Interviewer: The starting design is an 84-residue minibinder against a bacterial GAF domain-containing protein.

The target: MRQAPQNRFHLKHFKAISLAISQYEDLDMLMNHFVEGLCLTFKIKGASVLLHDEQESQLFRVASYGVSEDYLAKGPLFVDTKDDAFTQGRPVFINDMLSDPRVQYGDAARSEGIVAMLSFPIKCRSTVVGLIRCYHTAPITLHEEDVDSVAVLSQLLGLVIENNGLKNFVNHVQIAVSGLPLRLRKGNG

The starting design: MSKSEYRRRYRRYKKKIDELLEEFKELLIELGDLEEELEEAGGDSEEIEEEIEEVEEEIEEVLQELFKFFLFFPFFEEHYKKNQ

Predicted structure:
Amino acid sequence: MRQAPQNRFHLKHFKAISLAISQYEDLDMLMNHFVEGLCLTFKIKGASVLLHDEQESQLFRVASYGVSEDYLAKGPLFVDTKDDAFTQGRPVFINDMLSDPRVQYGDAARSEGIVAMLSFPIKCRSTVVGLIRCYHTAPITLHEEDVDSVAVLSQLLGLVIENNGLKNFVNHVQIAVSGLPLRLRKGNG
Amino acid sequence: MSKSEYRRRYRRYKKKIDELLEEFKELLIELGDLEEELEEAGGDSEEIEEEIEEVEEEIEEVLQELFKFFLFFPFFEEHYKKNQ
Repeated sequence: MRQAPQNRFHLKHFKAISLAISQYEDLDMLMNHFVEGLCLTFKIKGASVLLHDEQESQLFRVASYGVSEDYLAKGPLFVDTKDDAFTQGRPVFINDMLSDPRVQYGDAARSEGIVAMLSFPIKCRSTVVGLIRCYHTAPITLHEEDVDSVAVLSQLLGLVIENNGLKNFVNHVQIAVSGLPLRLRKGNG
Repeated sequence: MSKSEYRRRYRRYKKKIDELLEEFKELLIELGDLEEELEEAGGDSEEIEEEIEEVEEEIEEVLQELFKFFLFFPFFEEHYKKNQ
């Protein structure tokens, strides 16, 4: 298998992705375009956006690109308290999925032809709420500045996730308040 | 995640969110009633002021717990709507 050349993350790629984040109308569409954009920029096999379901202590996939349904169905993604990006709050690189003890589903990675996985935390302020995972068929080495650029885009994505969550939260709170007895509601008395 | 698992999680989270919203409403009613009691006492009741502070803390806790669902629940809700 030929090893893919390492691409640099140019300003034009950063601009395109950051504009898409800032102009989102549909968060689901944004997530899918985000992972597609990463794959096209770095010329890697695939990527996923995973969010933390705190109630089940699991990560669940909200978007993916470039990976098969079989790989996506490999099993639940538990939050490992050891050396994963979720727990450490910083990027984690695995360039040998078949032998790295941190890998949960090594056989599924083998079947999919995935050799490398890069995980970037998605943060809302300082709290990790999910991961971006990038998958490739050969080892990946990213320039330090490109790692920083992806980390910044991941944090911007976290801001959009929080903004969306806040809008939905406020709406539900407002509906609940509108159901209070009239004597308690502002401006109705 | 299978369609049935998505629906199961959606329904469970919706129920929990509705329970937290009901608790929030009950606390707001309690707070309003305490504020009326304090006004009727001329604003001079340390006991009522302490109860108000306790209810305000409970409201904050409920809202913080409720908000945690809204970071991920909209994705379950959107998926549920698309499959109706």

How does the binder sit?

Designer: It lays two helices across the target. The first runs from target Asp53 and Glu56, which meet binder arginines, to target Leu180 and Arg183. The second covers target Phe169 and reaches a hydrophobic patch around target Leu51 and Phe60. All structures and binding changes here are computed, with none measured experimentally.

Interviewer: What does F67Y do?

Designer: Predicted binding is stronger. Tyrosine keeps the second helix's packing against target Leu166 and Phe169, while binder Phe72 gains contact with target Asp53, and binder Phe75 with target Phe60. The added hydroxyl has no evident partner, so the benefit may be indirect. This variant becomes the running best.

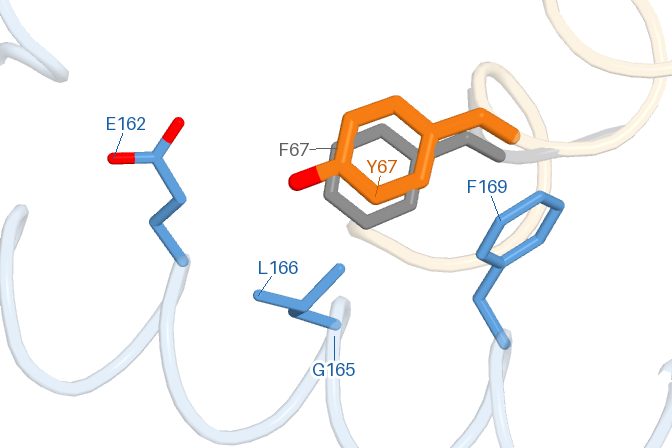
F67Y, with the old side chain gray, the new one orange, and target residues including Leu166 and Phe169 blue. Each close-up shows one of several predicted models, with close polar atoms joined by dashes; the text follows the consensus of the predictions, so the two can differ.

Interviewer: And adding K16N, K68R and P74L?

Designer: The modelled interface deteriorates sharply. Asn16 preserves a hydrogen bond to target Gln55, Arg68 forms a salt bridge with target Glu54, and Leu74 still meets target Asn168. These contacts don't explain the drop, though replacing proline could alter the backbone's shape.

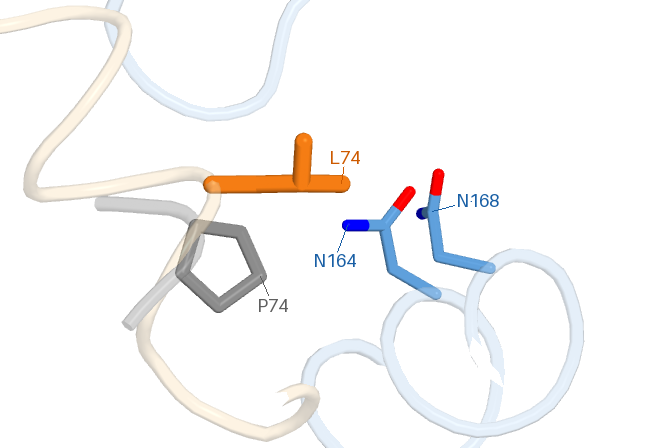
P74L beside target Asn164 and Asn168.

Interviewer: What about Y67S?

Designer: This variant is expected to be a weaker binder. Serine gives up the ring's packing against target Leu166 and only grazes Phe169, probably because it is too short to cover that hydrophobic surface. Tyr67 stays.

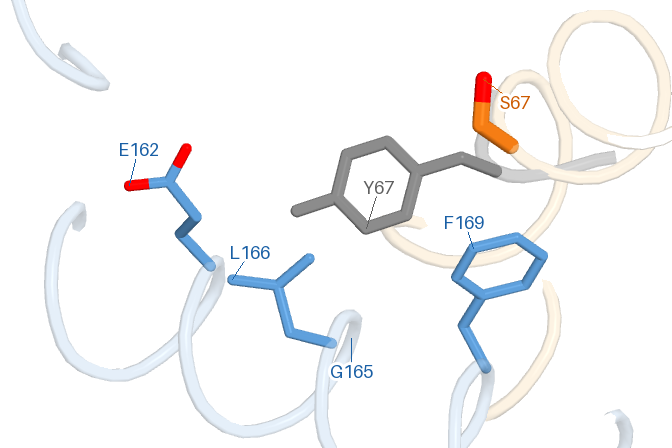
Y67S near target Leu166 and Phe169.

Interviewer: How does L21Q fare?

Designer: Predicted binding is weaker. Leucine rests against target His172 from the first helix. Glutamine keeps that contact, bonds to the same residue's backbone and reaches target Ala176, but binder Phe24 and Lys25 lose some packing. A polar side chain may unsettle this largely hydrophobic stretch despite its extra hydrogen bond.

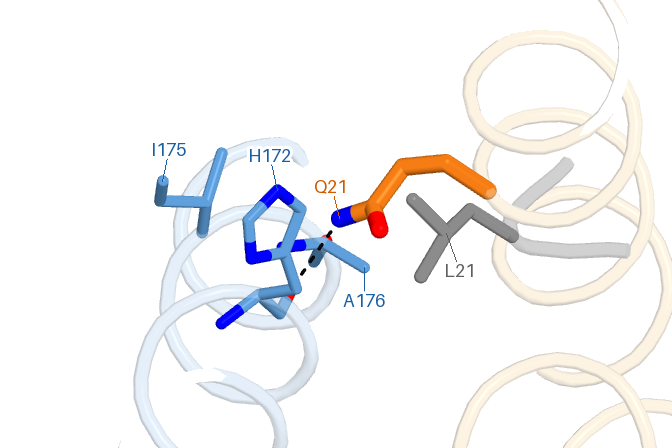
L21Q with target His172, Ile175 and Ala176.

Interviewer: What happens with K25Q, K68R and E78N?

Designer: The modelled interface improves, and all three mutations join the running best. Gln25 retains lysine's packing and adds a hydrogen bond to the backbone of target Ala176. Arg68 turns a glancing contact with target Glu54 into a salt bridge, and Asn78 removes a negative charge near target Asp28. Each could help, but their effects can't be separated.

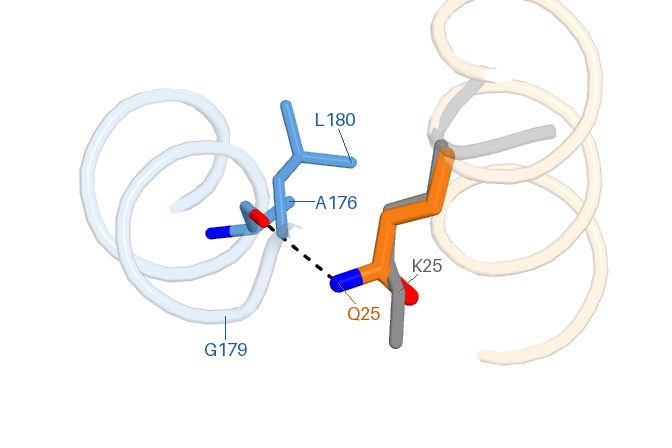
K25Q alongside target Ala176, Gly179 and Leu180.

Interviewer: And M1Q, E36I and L66F?

Designer: Predicted binding is much weaker. Gln1 adds hydrogen bonds to the backbone of target Leu59 and Arg61, and Phe66 reaches target His172 as well as Phe169. However, Ile36 cannot keep glutamate's salt bridge to target Arg183, and binder Gln25 loses its packing. Those losses may outweigh the gains.

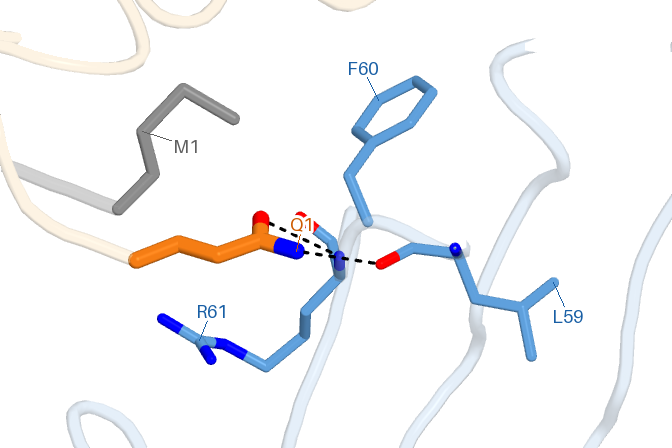
M1Q by target Leu59, Phe60 and Arg61.

Interviewer: What comes of E60D, F70L and F72R?

Designer: Predicted binding is about the same, so the running best stands. Binder position 60 has no lasting target contact either way. Leu70 loses target Gly165 but holds Asn168, Phe169 and His172. Arg72 trades packing against target Asp53 for a salt bridge to Glu54 and a bond to the His52 backbone, perhaps an even exchange.

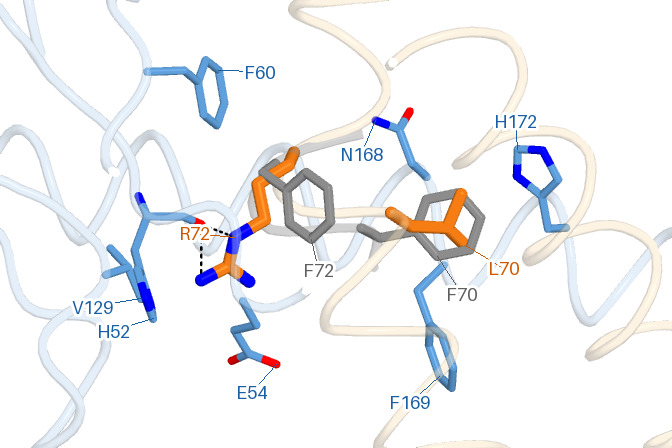
F72R and F70L among target His52, Glu54, Phe60 and Phe169.

Interviewer: How about L63E, L71V and E77S?

Designer: That is expected to be a far weaker binder. Glu63 still lies against target Phe169, but putting a charge where leucine meets an aromatic ring is plausibly costly. Val71 settles against target Ile161, which leucine only brushes, and binder position 77 remains without a stable partner.

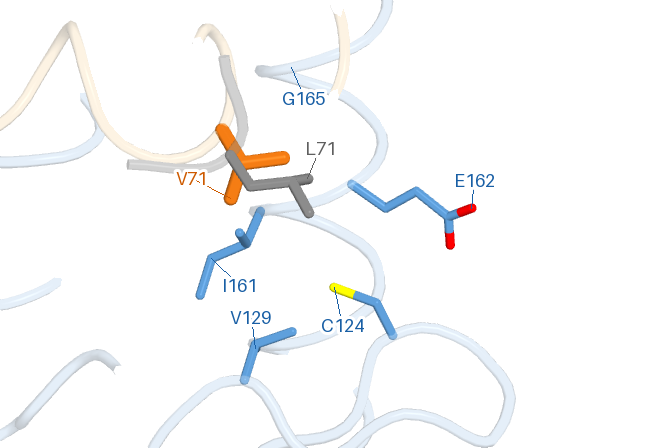
L71V near target Cys124, Val129 and Ile161.

Interviewer: What do Y13W, L28K and L63A do?

Designer: The modelled interface deteriorates greatly. Trp13 keeps the hydrogen bond to target Asp53 but leaves Gln55. Lys28 loses leucine's contact with target Leu180, and Ala63 offers target Phe169 a smaller surface. Thinner hydrophobic packing on both helices is a likely cause.

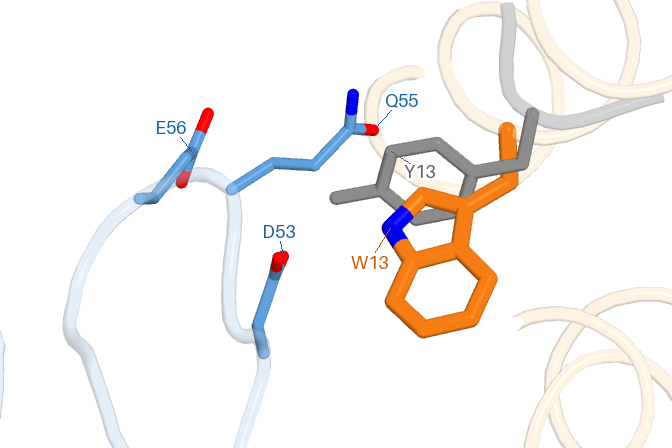
Y13W with target Asp53, Gln55 and Glu56.

Interviewer: And E36I alone?

Designer: Predicted binding is weaker. The salt bridge to target Arg183 disappears, and isoleucine merely skims target Leu184. Because this mutation stands alone, it is better evidence that the charge pair matters, although contacts also shift around target Glu56.

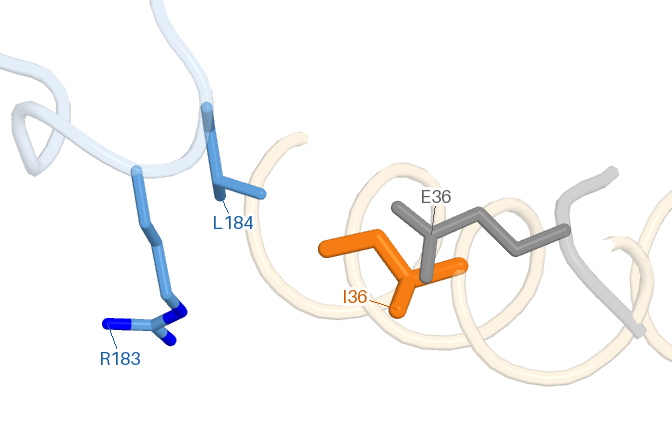
E36I beside target Arg183 and Leu184.

Interviewer: What about L66F, F70E and F72M?

Designer: The modelled interface deteriorates. Phe66 extends to target His172 and Val173, and Met72 lies against target Leu51, Phe60 and Val129. Glu70 gains a hydrogen bond to target His172 but loses Gly165. Its carboxylate sits beside target Phe169, where shedding water may cost more than the bond repays.

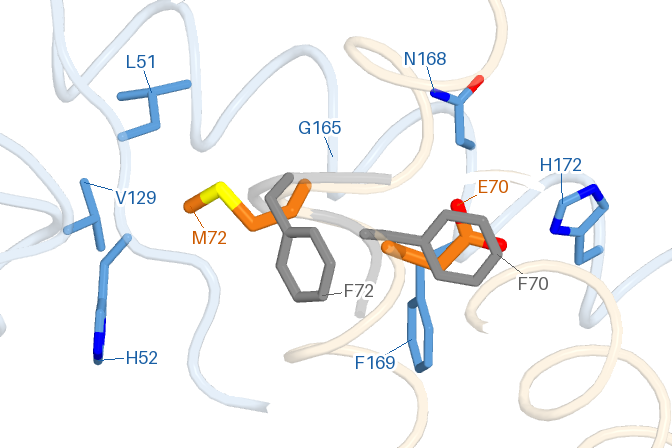
F70E and F72M with target Leu51, Val129, Phe169 and His172.

Interviewer: How do L21I, Y67R and K82N turn out?

Designer: Predicted binding hardly changes, and none is kept. Ile21 stays hydrophobic against target His172 and adds Ala176. Arg67 loses target Leu166 but still reaches Phe169, perhaps using the length that serine lacks. Asn82 drops the salt bridge to target Asp28, which seems dispensable in this combination.

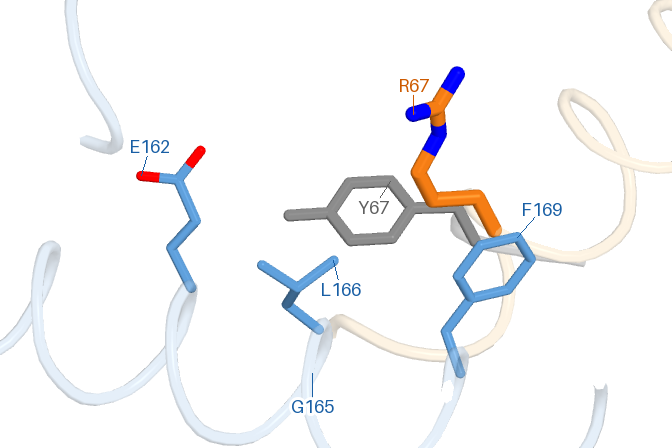
Y67R near target Leu166 and Phe169.

Interviewer: And Y13H, R68D and F70Y?

Designer: The modelled interface holds roughly level, leaving the running best unchanged. His13 preserves the hydrogen bond to target Asp53, and Tyr70 covers the same target residues as phenylalanine. Asp68 loses the salt bridge to target Glu54, so that pair is either a modest contributor or offset by new packing elsewhere.

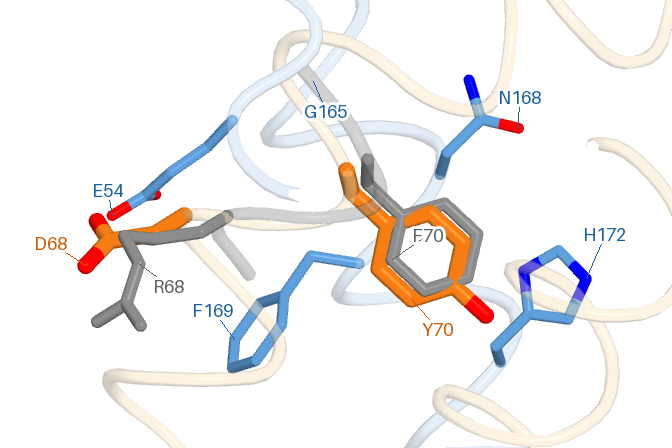
F70Y and R68D with target Glu54, Phe169 and His172.

Interviewer: What follows from R9P, L21A and F72Y?

Designer: The variant is expected to be a much weaker binder. Pro9 loses arginine's contacts with target Asp53, Glu56 and Gln58, and proline may also distort the helix. Ala21 no longer reaches target His172, while Tyr72 exchanges target Phe60 for Glu54. Any of these could contribute.

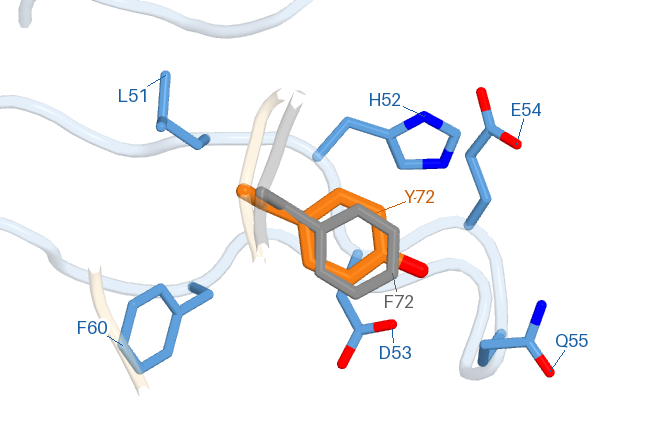
F72Y among target Asp53, Glu54 and Phe60.

Interviewer: What about K16L, F70L and F76V?

Designer: Predicted binding is stronger, making this the running best. Leu16 packs against target Gln55 where lysine offers a hydrogen bond. Leu70 again holds target Asn168, Phe169 and His172, and Val76 keeps target Phe60. Binder Arg8 gains a salt bridge to target Glu56, and binder Arg12 bonds to the target's Gln55 backbone. The mutations may together seat the first helix better.

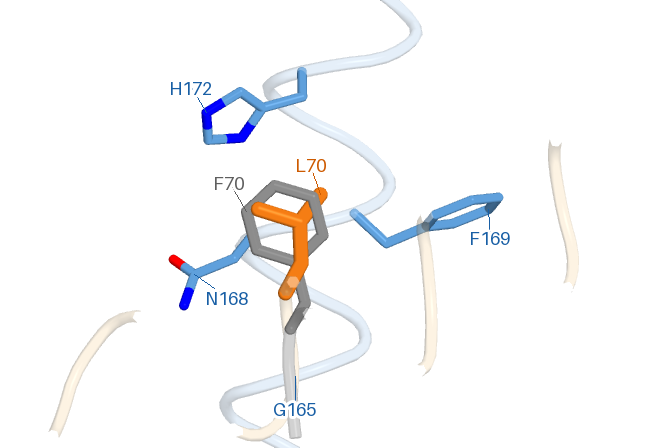
F70L against target Asn168, Phe169 and His172.

Interviewer: How do R8H, L63Y and F75I compare with that?

Designer: The modelled interface deteriorates markedly. His8 loses the salt bridge to target Glu56, and Ile75 loses target Met31 while retaining Leu27, Leu51 and Val62. Tyr63 still meets target Phe169. A missing charge pair and a less well covered hydrophobic patch are plausible causes.

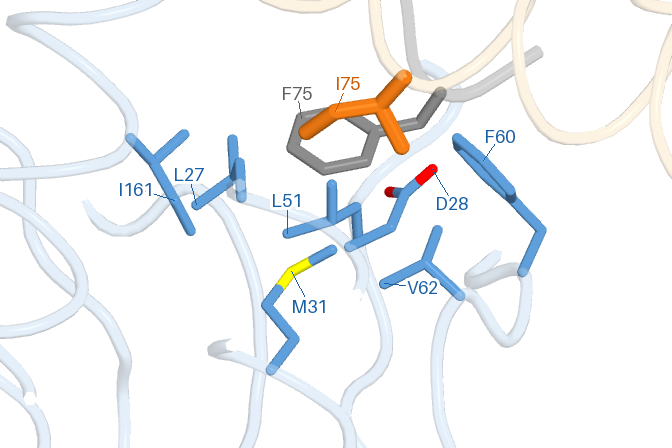
F75I amid target Leu27, Met31, Leu51 and Val62.

Interviewer: And R9L, R68K and L70I?

Designer: Predicted binding is far weaker. Leu9 keeps target Phe60 but loses the salt bridge to Asp53, the hydrogen bond to Gln58 and the packing against Glu56. Lys68 and Ile70 retain their predecessors' partners. That points toward the loss of binder Arg9, though no variant isolates it.

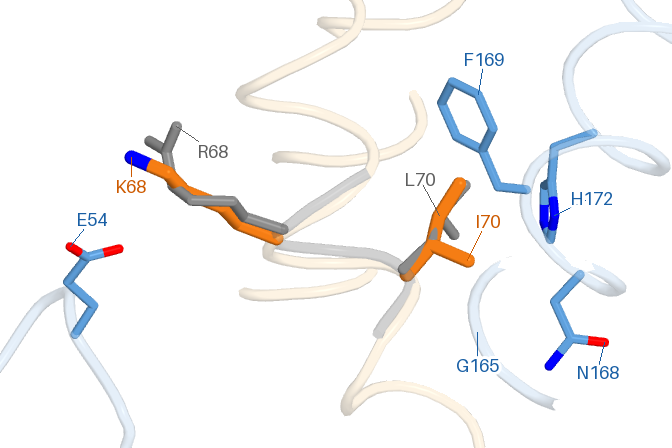
L70I and R68K beside target Glu54, Phe169 and His172.

Interviewer: Which design is best overall?

Designer: The one carrying K16L, K25Q, F67Y, K68R, F70L, F76V and E78N. It is expected to be a much stronger binder than the start, and its interface is predicted with confidence.

Its sequence: MSKSEYRRRYRRYKKLIDELLEEFQELLIELGDLEEELEEAGGDSEEIEEEIEEVEEEIEEVLQELYRFLLFFPFVENHYKKNQ

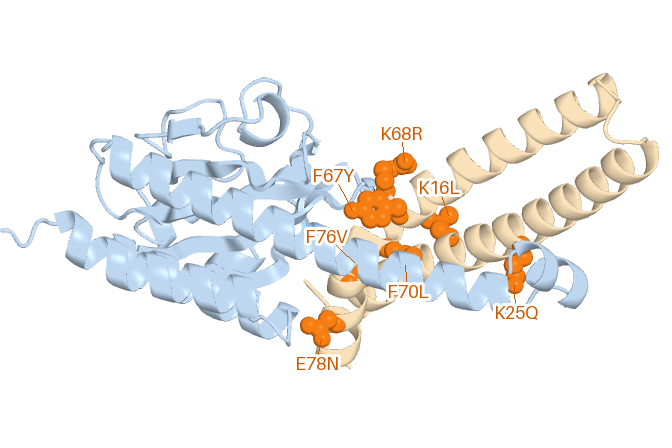
The final complex, with the target pale blue, the binder pale orange, and side chains that differ from the start as orange spheres.

Interviewer: So what does this target want from a binder?

Designer: The predictions favor hydrophobic packing flanked by complementary charges. Binder Arg8, Arg9 and Arg12 face target Asp53 and Glu56, with a hydrogen-bonding ring at binder position 13. At the other end, binder Glu36 pairs with target Arg183.

Between them, the favored binder has nonpolar side chains at 21 and 28 for target His172 and Leu180. Around target Phe169, it has leucine at 63, a large side chain such as tyrosine at 67, and leucine or an aromatic ring at 70. Binder Phe75 covers the patch around target Met31.

The predictions argue against serine at binder position 67, glutamine at 21 and isoleucine at 36. Less certainly, since these mutations come in groups, they discourage replacing binder Arg8, Arg9, Pro74 or Phe75, or putting charges at 28, 63 or 70. An extra hydrogen bond is no guarantee of stronger predicted binding when existing packing or a salt bridge is lost with it.